Nanobody variants against a dodecin domain-containing protein

The target is a dodecin domain-containing protein from Gammaproteobacteria.

Target sequence: MMSVSSVSNVSAASPVSFQDALQKGYARASQTLRGIETIEIVAERANVEAGEVKEYVVDLKIVFTLEK

Starting nanobody (VHH), numbered sequentially along the chain: QVQLQESGGGLVQAGGSLRLSCAASGSGIYIIEMGWYRQAPGKEREFVAAIFLLGTIKYRDSVKGRFTISRDNAKNTVYLQMNSLKPEDTAVYYCAALLLSGRRARWYWGQGTQVTVSS

The two are predicted to dock like this:
């Protein structure tokens, strides 16, 4: 039987770094999704206020297996 | 090229202790999660313990209180301290890590290290 993979698209933010935002996004996804196989960073952006970076945002494509 | 290298397995009497280590190597890697799975002959591979880079730790219920996972971020190394070992802990222990390289994160697995607990 062929396995089936699904995709969840998640945006996560961190005041610290893009890597921290990824960590937080994965941590939340892992609470509700089982069988996470891969995570792809689709986009990165920084939100700036008054000349300072206030948050780092990553858009993630999370691939997971439904039958596991 | 990413590699996971386990060490620390061996033969020990019931009630004894072992400490497993797993080092992740490779250029340009970022560790999201590292952990341990085990597989006894004729049985399915099962989760043992994991640690997220941000500090969250999870254990299989049957090892809570006996096993402790920890990490050394400077060495990209995770440890599994196994105390009060029982014969049912006998298995090949595999290190597993979710590693980001470039823009994609995926699971990598070590070759495994044998743990044998004699009664």
């Amino acid at each position: 039987m062929m396995s089936v993979s699904s995709v969840s698209n998640v945006s996560a933010a961190s005041p610290v770094s893009f890597q921290d935002a990824l960590q937080k996004g994965y941590a939340r996804a892992s609470q509700t999704l089982r069988g996470i196989e891969t995570i792809e960073i689709v986009a990165e952006r920084a939100n700036v206020e008054a000349g300072e970076v206030k948050e780092y945002v990553v858009d993630l494509k999370i691939v997971f297996t439904l039958e596991k | 090229q990413v590699q996971l290298q386990e060490s620390g397995g061996g033969l020990v009497q019931a009630g004894g202790s072992l400490r497993l280590s797993c080092a992740a190597s490779g250029s340009g890697i970022y560790i999201i999660e590292m952990g341990w799975y085990r597989q006894a002959p004729g049985k399915e591979r099962e989760f043992v313990a994991a640690i997220f880079l941000l500090g969250t730790i999870k254990y299989r219920d049957s090892v809570k209180g006996r096993f402790t996972i920890s990490r050394d971020n400077a060495k990209n190394t995770v440890y599994l301290q196994m105390n009060s070992l029982k014969p049912e802990d006998t298995a090949v222990y595999y290190c597993a890590a979710l590693l980001l390289s470039g823009r994609r994160a995926r699971w990598y697995w070590g070759q495994g290290t044998q743990v044998t607990v004699s009664s």

All structures and binding effects described here are inferred by computation, not observed in experiments.

The first variant combines Y30K and E33D in the nanobody's CDR1 loop with L100I in CDR3, and by the model it is far less likely to bind than the start. In the starting binder, Y30 hydrogen-bonds to the backbone of target Q19, E33 hydrogen-bonds to target Y26, and L100 rests against target I41. The variant cannot be placed reliably on the target, so its contacts are unknown and no single mutation can be blamed. The start remains the running best.

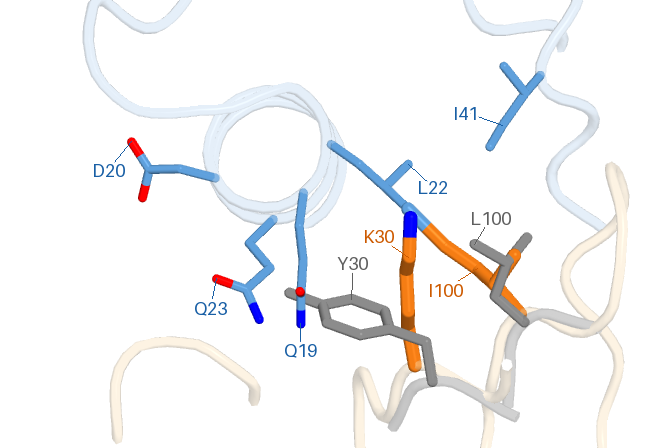
Y30K and L100I near target Q19, Q23 and I41, with old side chains in gray, new ones in orange and target residues in blue. Only one of the repeated predictions is pictured each time, with dashes for its possible hydrogen bonds; the text goes by what most predictions agree on, which may be fewer bonds.

E33A in CDR1, together with L98V and R104Y in CDR3, makes binding much less likely in the model. Binder E33 and L98 both lie against Y26 on the target's helix, while R104 only grazes target I39. Alanine cannot make glutamate's side-chain hydrogen bond, and valine has less reach than leucine. Poorer coverage of Y26 is therefore a plausible cause, though there is no dependable complex in which to check it.

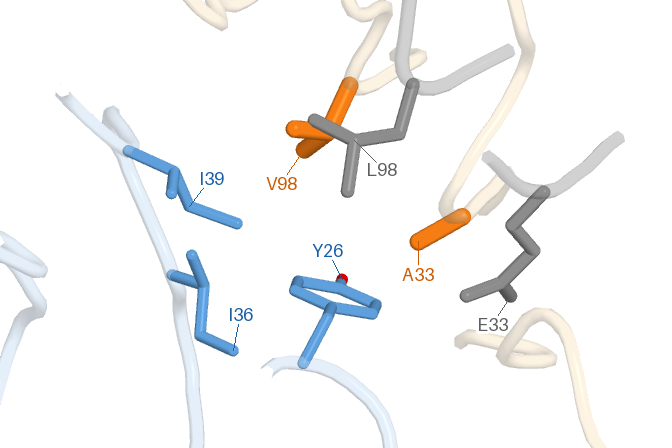
L98V and E33A, shown with target Y26, I36 and I39.

With L98N alone, the nanobody is less likely to bind, by the model. Leucine sits against target Y26, whereas asparagine finds no lasting contact, and the binder docks differently. The two side chains are similar in size, which suggests that the trouble lies in offering a polar amide to an aromatic ring better served by a hydrophobic neighbor.

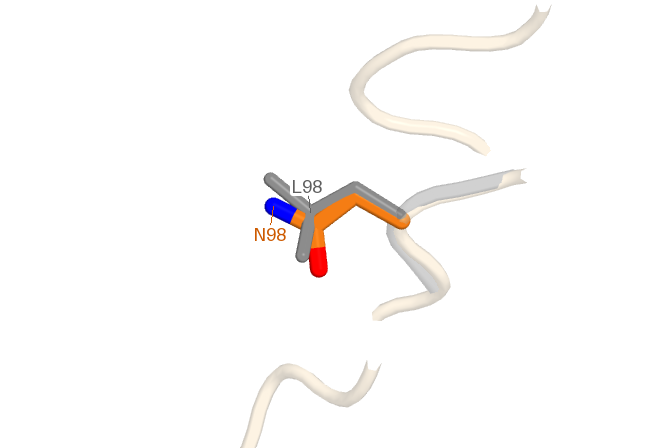
L98N, with the old binder laid onto the new pose and no target residue close enough to draw.

The CDR3 mutation A105M leaves the design far less likely to bind, according to the model. Binder A105 forms a backbone-to-backbone hydrogen bond with I39 on a target strand, and with methionine no trustworthy arrangement emerges. Methionine has the same backbone groups as alanine, so the likely problem is bulk: a long side chain may keep the two backbones apart.

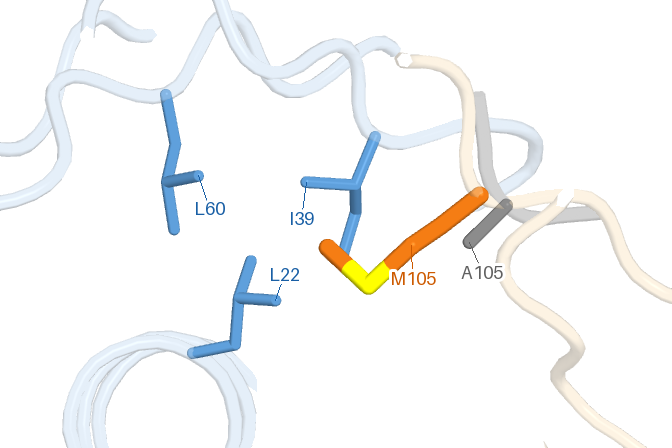
A105M, shown with target L22, I39 and L60.

One position earlier comes R104I, which the model finds more likely to bind. Arginine only brushes target I39, while isoleucine settles against target E40. One might expect arginine to suit a glutamate neighbor, but no salt bridge is predicted between them. Isoleucine can lie along the carbon portion of glutamate, and its branched shape favors an extended backbone, either of which may help. This variant becomes the running best.

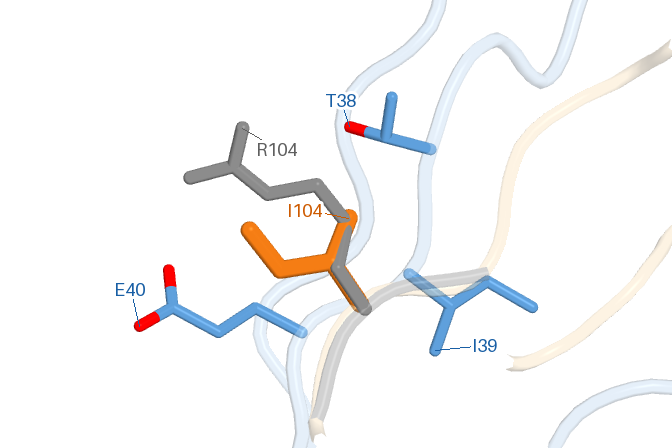
R104I beside target T38, I39 and E40.

Adding L100P in CDR3 gives a design that is much less likely to bind, by the model. Binder L100 makes a hydrophobic contact with target I41, and the proline variant has no well-defined position on the target. Proline both shortens the side chain's reach and restricts the backbone, so it may remove that contact and distort the loop as well.

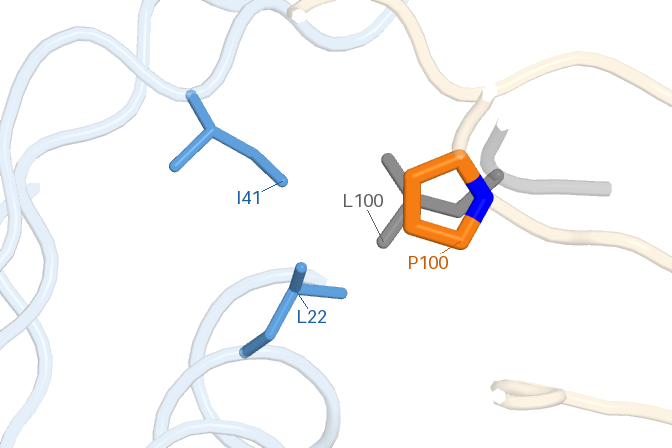
L100P, shown with target L22 and I41.

A variant carrying Y30E and I32L in CDR1 and F52W in CDR2 is predicted to be less likely to bind. Binder E30 keeps tyrosine's contact with target Q19 and adds a hydrogen bond to it. Binder positions 32 and 52 both leave target Y26, the first for L22 and the second for Q23 and A27, while binder L53 and L54 make new contacts along the helix. The gains may not make up for the retreat from Y26, but the mutations cannot be judged separately.

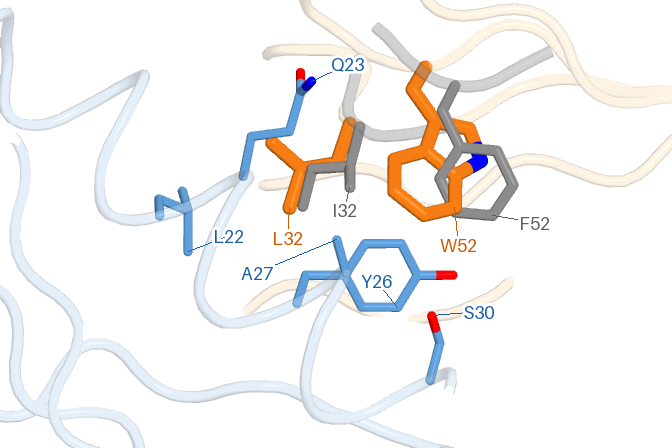
F52W and I32L among target L22, Q23, Y26 and A27.

With I32V, the model rates binding about as likely as for the running best. Valine preserves isoleucine's contact with target Y26, touches target L22, and hydrogen-bonds through its backbone to target Q23. Binder F52 also reaches target A27. A slightly smaller branched hydrophobe seems to be tolerated, but the added contacts bring no clear benefit, and I32 stays.

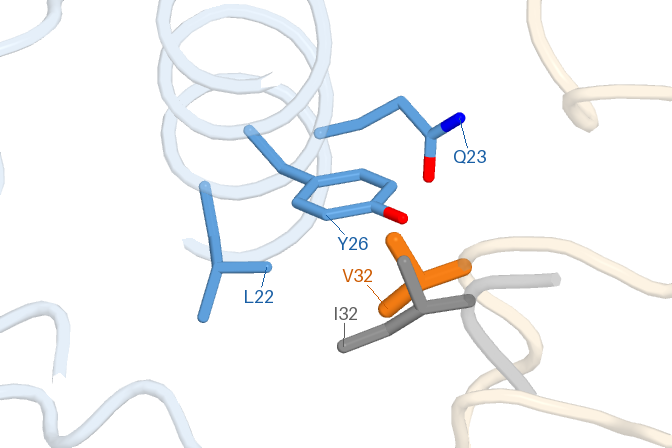
I32V beside target L22, Q23 and Y26.

L54I in CDR2 comes with A105L and R106G in CDR3, and the result is far less likely to bind, by the model. In the running best, L54 leans on target Q23 and K24, A105 pairs with the backbone of target I39, and R106 lies against target T38. The variant cannot be docked with any certainty. Its mutations touch both the helix and the strand contacts, so any of them could contribute.

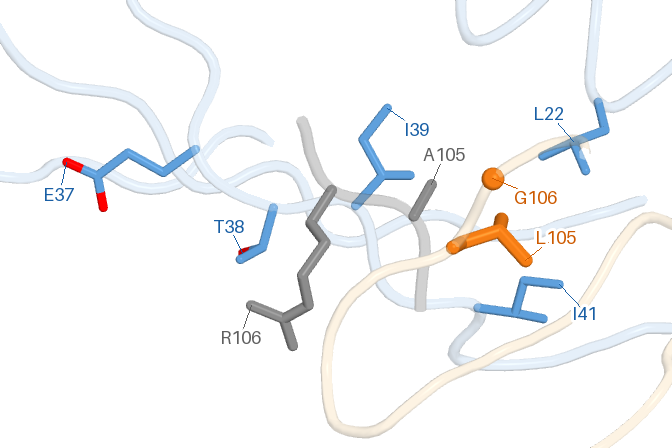
A105L and R106G, shown with target L22, T38 and I39.

A105L on its own also makes binding far less likely in the model. The backbone pairing with target I39 gives way to an uncertain placement of the whole binder, so this mutation is enough to cause a large loss without its earlier companions. Leucine and methionine behave alike here, supporting the inference that position 105 has room only for a small side chain.

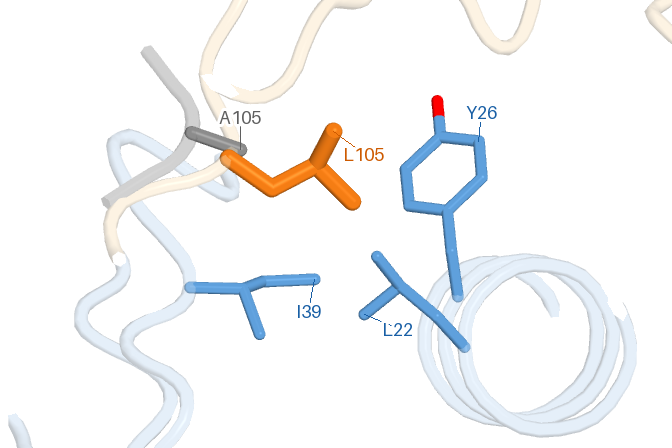
A105L near target L22, Y26 and I39.

The CDR2 mutation L53G yields a nanobody that is more likely to bind, by the model. Leucine rests on target Q23, and glycine hardly reaches it, so the contacts do not explain the gain. Glycine might let the loop relax or relieve crowding near the helix. L53G joins R104I in the running best.

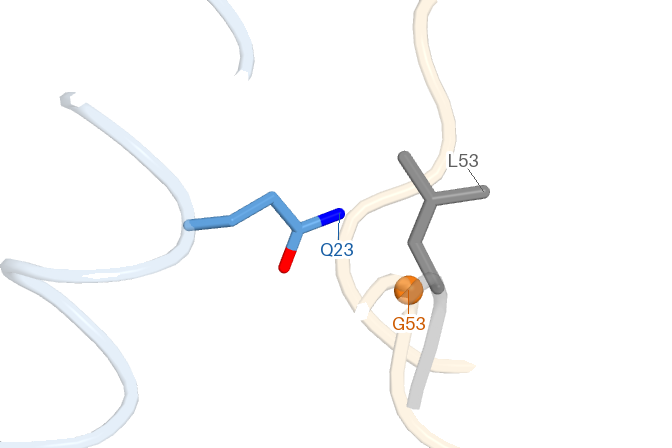
L53G beside target Q23.

With I104N, predicted binding becomes less likely. Isoleucine fits against target E40, whereas asparagine only skims I39 and E40. Asparagine is polar and less inclined to form a strand. Taken with the arginine originally here, it suggests that hydrophobic packing serves this position better than polar or charged groups do.

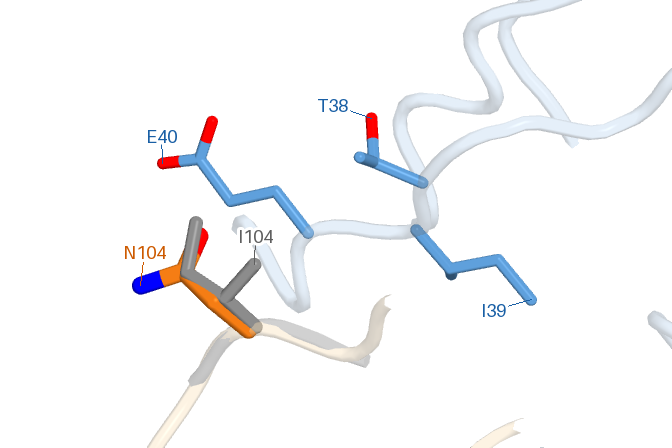
I104N, shown with target T38, I39 and E40.

The next variant joins F52T in CDR2 to L98F and S101L in CDR3, and the model judges it more likely to bind. Binder F98 keeps leucine's contact with target Y26 and extends to T38 and I39, spanning helix and strand. Binder T52 gives up target Y26 and just grazes Q23, and position 101 has no stable contact before or after. Elsewhere, binder I32 gains a backbone hydrogen bond to target Q23, binder L100 takes over from Y30 in touching target L22, and binder W107 leaves target E37. The broader reach of F98 is an attractive explanation, but this variant does not isolate it. All three mutations enter the running best.

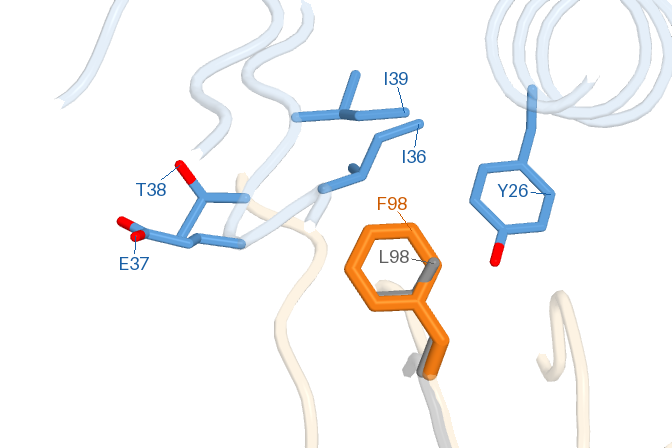
L98F among target Y26, T38 and I39.

I32R in CDR1 is much less likely to bind, by the model. Binder I32 nestles against target L22 and Y26 while its backbone hydrogen-bonds to Q23. With arginine, no reliable complex is predicted. A long, charged side chain probably fits poorly on this hydrophobic patch, where the smaller valine is tolerated.

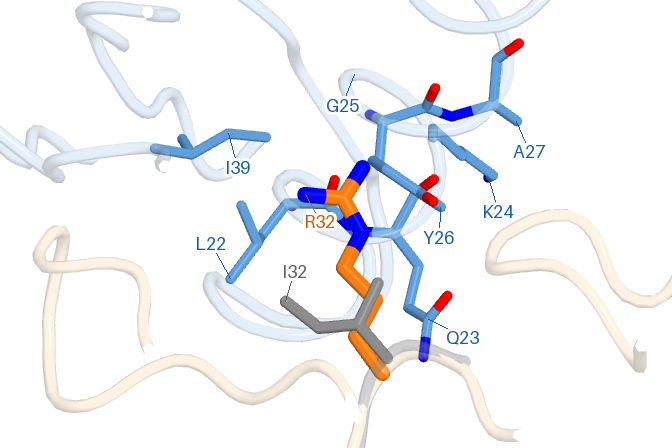
I32R, laid onto the earlier design's pose, with target L22, Q23 and Y26.

Changing consecutive CDR3 residues with R103M, I104P and A105P makes binding far less likely, according to the model. In the running best, the backbones of R103 and A105 hydrogen-bond to those of target I41 and I39, with I104 against target E40 between them. The variant has no convincing placement. Proline lacks the backbone NH used in strand pairing and tends to kink a strand, so the prolines are natural suspects, although neither is tested alone.

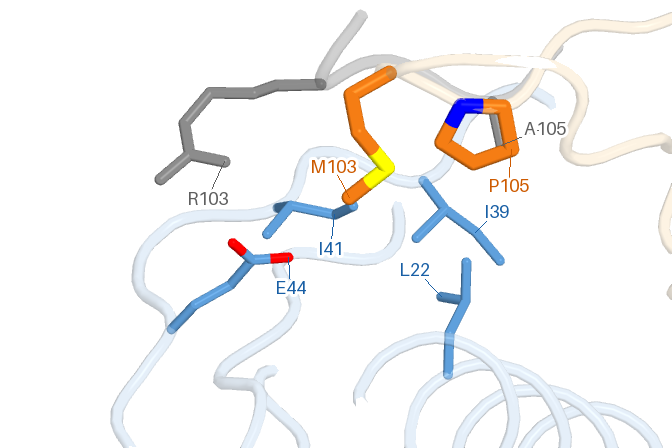
R103M and A105P, shown with target L22, I39, I41 and E44.

The single mutation F98I is less likely to bind in the model's estimate. Isoleucine still touches target Y26 but does not reach T38 or I39. Binder Y30 also loses its hydrogen bond to the backbone of target Q19, and binder L100 loses target L22. This comparison isolates position 98 and favors phenylalanine over isoleucine, perhaps because a ring spanning helix and strand steadies the surrounding interface.

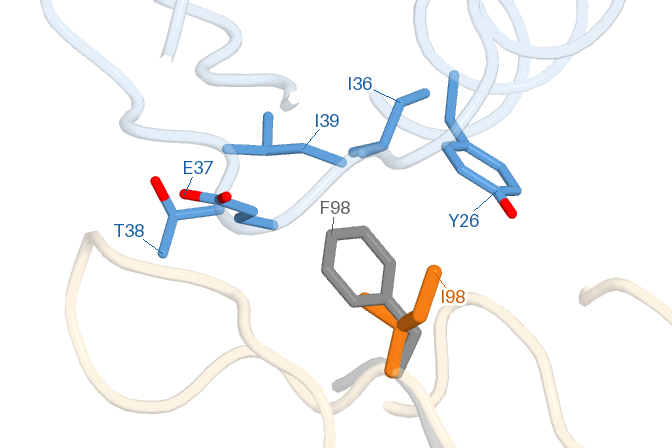
F98I near target Y26, T38 and I39.

G53R in CDR2, combined with F98W and I104L in CDR3, gives a variant far less likely to bind, by the model. Each new side chain touches more of the target: R53 lies against target Q23, W98 adds target I36 and E37, and L104 adds target T38. Binder Y30, however, loses its hydrogen bonds to target Q19 and Q23, along with its packing against Q23. Extra bulk at 53 or 98 may push CDR1 out of place, so that local gains cost more elsewhere.

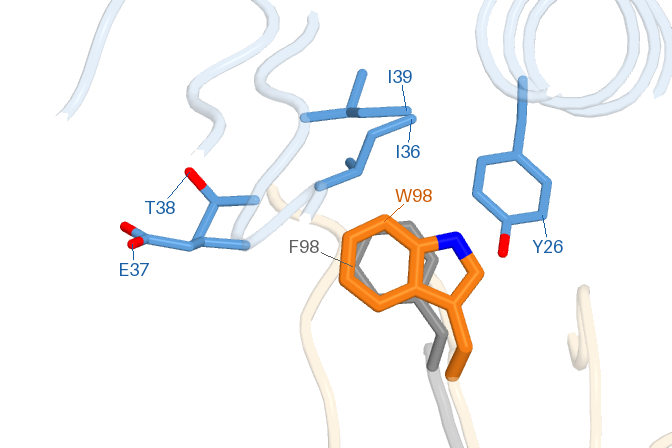
F98W among target Y26, I36, E37, T38 and I39.

Binding is much less likely in the model when Y30V and I32P in CDR1 accompany L54F in CDR2. Binder V30 still touches target Q19 and Q23 but lacks tyrosine's hydrogen bonds. Binder P32 trades contact with target L22 for Q23, and the backbone hydrogen bonds from binder positions 31 and 32 to Q23 disappear. Binder F54 adds target A27, and F98 adds target I36. The lost hydrogen bonds probably outweigh this extra packing, though each mutation's share is unknown.

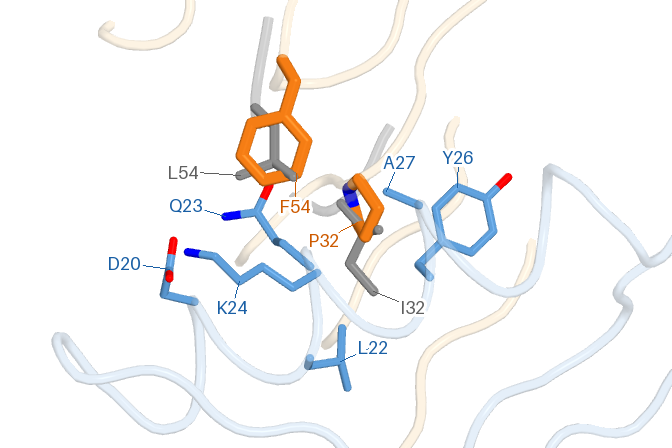
L54F and I32P beside target L22, Q23, K24, Y26 and A27.

I104L alone is about as likely to bind as the running best, by the model. Leucine keeps the contact with target E40 and adds T38, so hydrophobic character seems to matter more here than isoleucine's particular branching. The result also points toward G53R, F98W or the combination as the source of the loss when those mutations accompany I104L. I104 is kept.

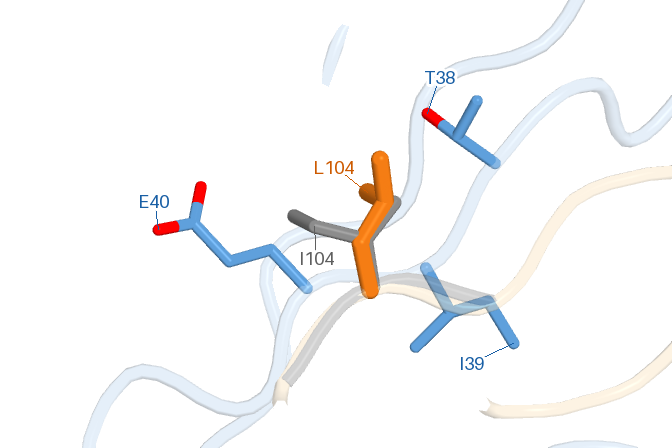
I104L, shown with target T38, I39 and E40.

The best design overall carries F52T, L53G, L98F, S101L and R104I. By the model, it is far more likely to bind than the start, and its interface is predicted with confidence.

Final sequence: QVQLQESGGGLVQAGGSLRLSCAASGSGIYIIEMGWYRQAPGKEREFVAAITGLGTIKYRDSVKGRFTISRDNAKNTVYLQMNSLKPEDTAVYYCAAFLLLGRIARWYWGQGTQVTVSS

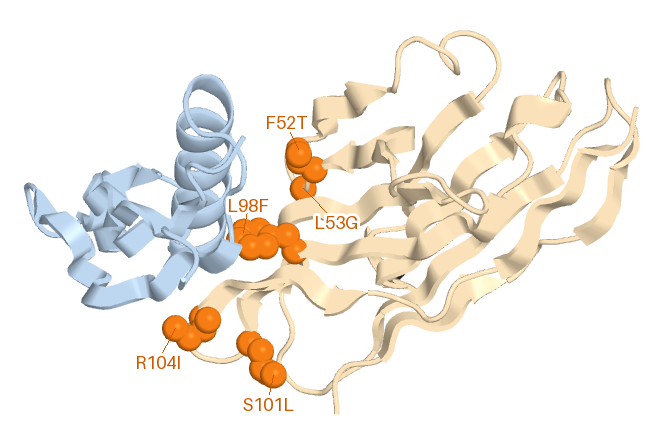
The whole final complex, with the target in pale blue, the binder in pale orange and side chains that differ from the start as orange spheres.

The predictions favor a binder that holds the target's helix and strand together. On the helix, binder Y30 hydrogen-bonds to target Q19 and Q23, the backbones of I31 and I32 bond to target Q23, E33 bonds to target Y26, and L54 covers target Q23 and K24. Position 32 suits a compact hydrophobe such as isoleucine or valine. Keeping Y30, E33 and L54 is the cautious choice, although they are changed only alongside other residues. Glycine is preferred to leucine at 53.

Between helix and strand, the predictions favor phenylalanine at binder position 98, reaching target Y26, T38 and I39, and leucine at 100, against target L22 and I41. Along the strand, the backbones of binder R103 and A105 pair with target I41 and I39, and binder W107 hydrogen-bonds to the backbone of target I36. Position 104 does best with isoleucine or leucine, and 105 with the small alanine.

The predictions disfavor bulk at binder position 105, arginine at 32, polar side chains at 98 or 104, and proline in the contacting stretches of either CDR1 or CDR3. They also weigh against larger side chains whose added contacts come at the expense of CDR1's hydrogen bonds to the target helix.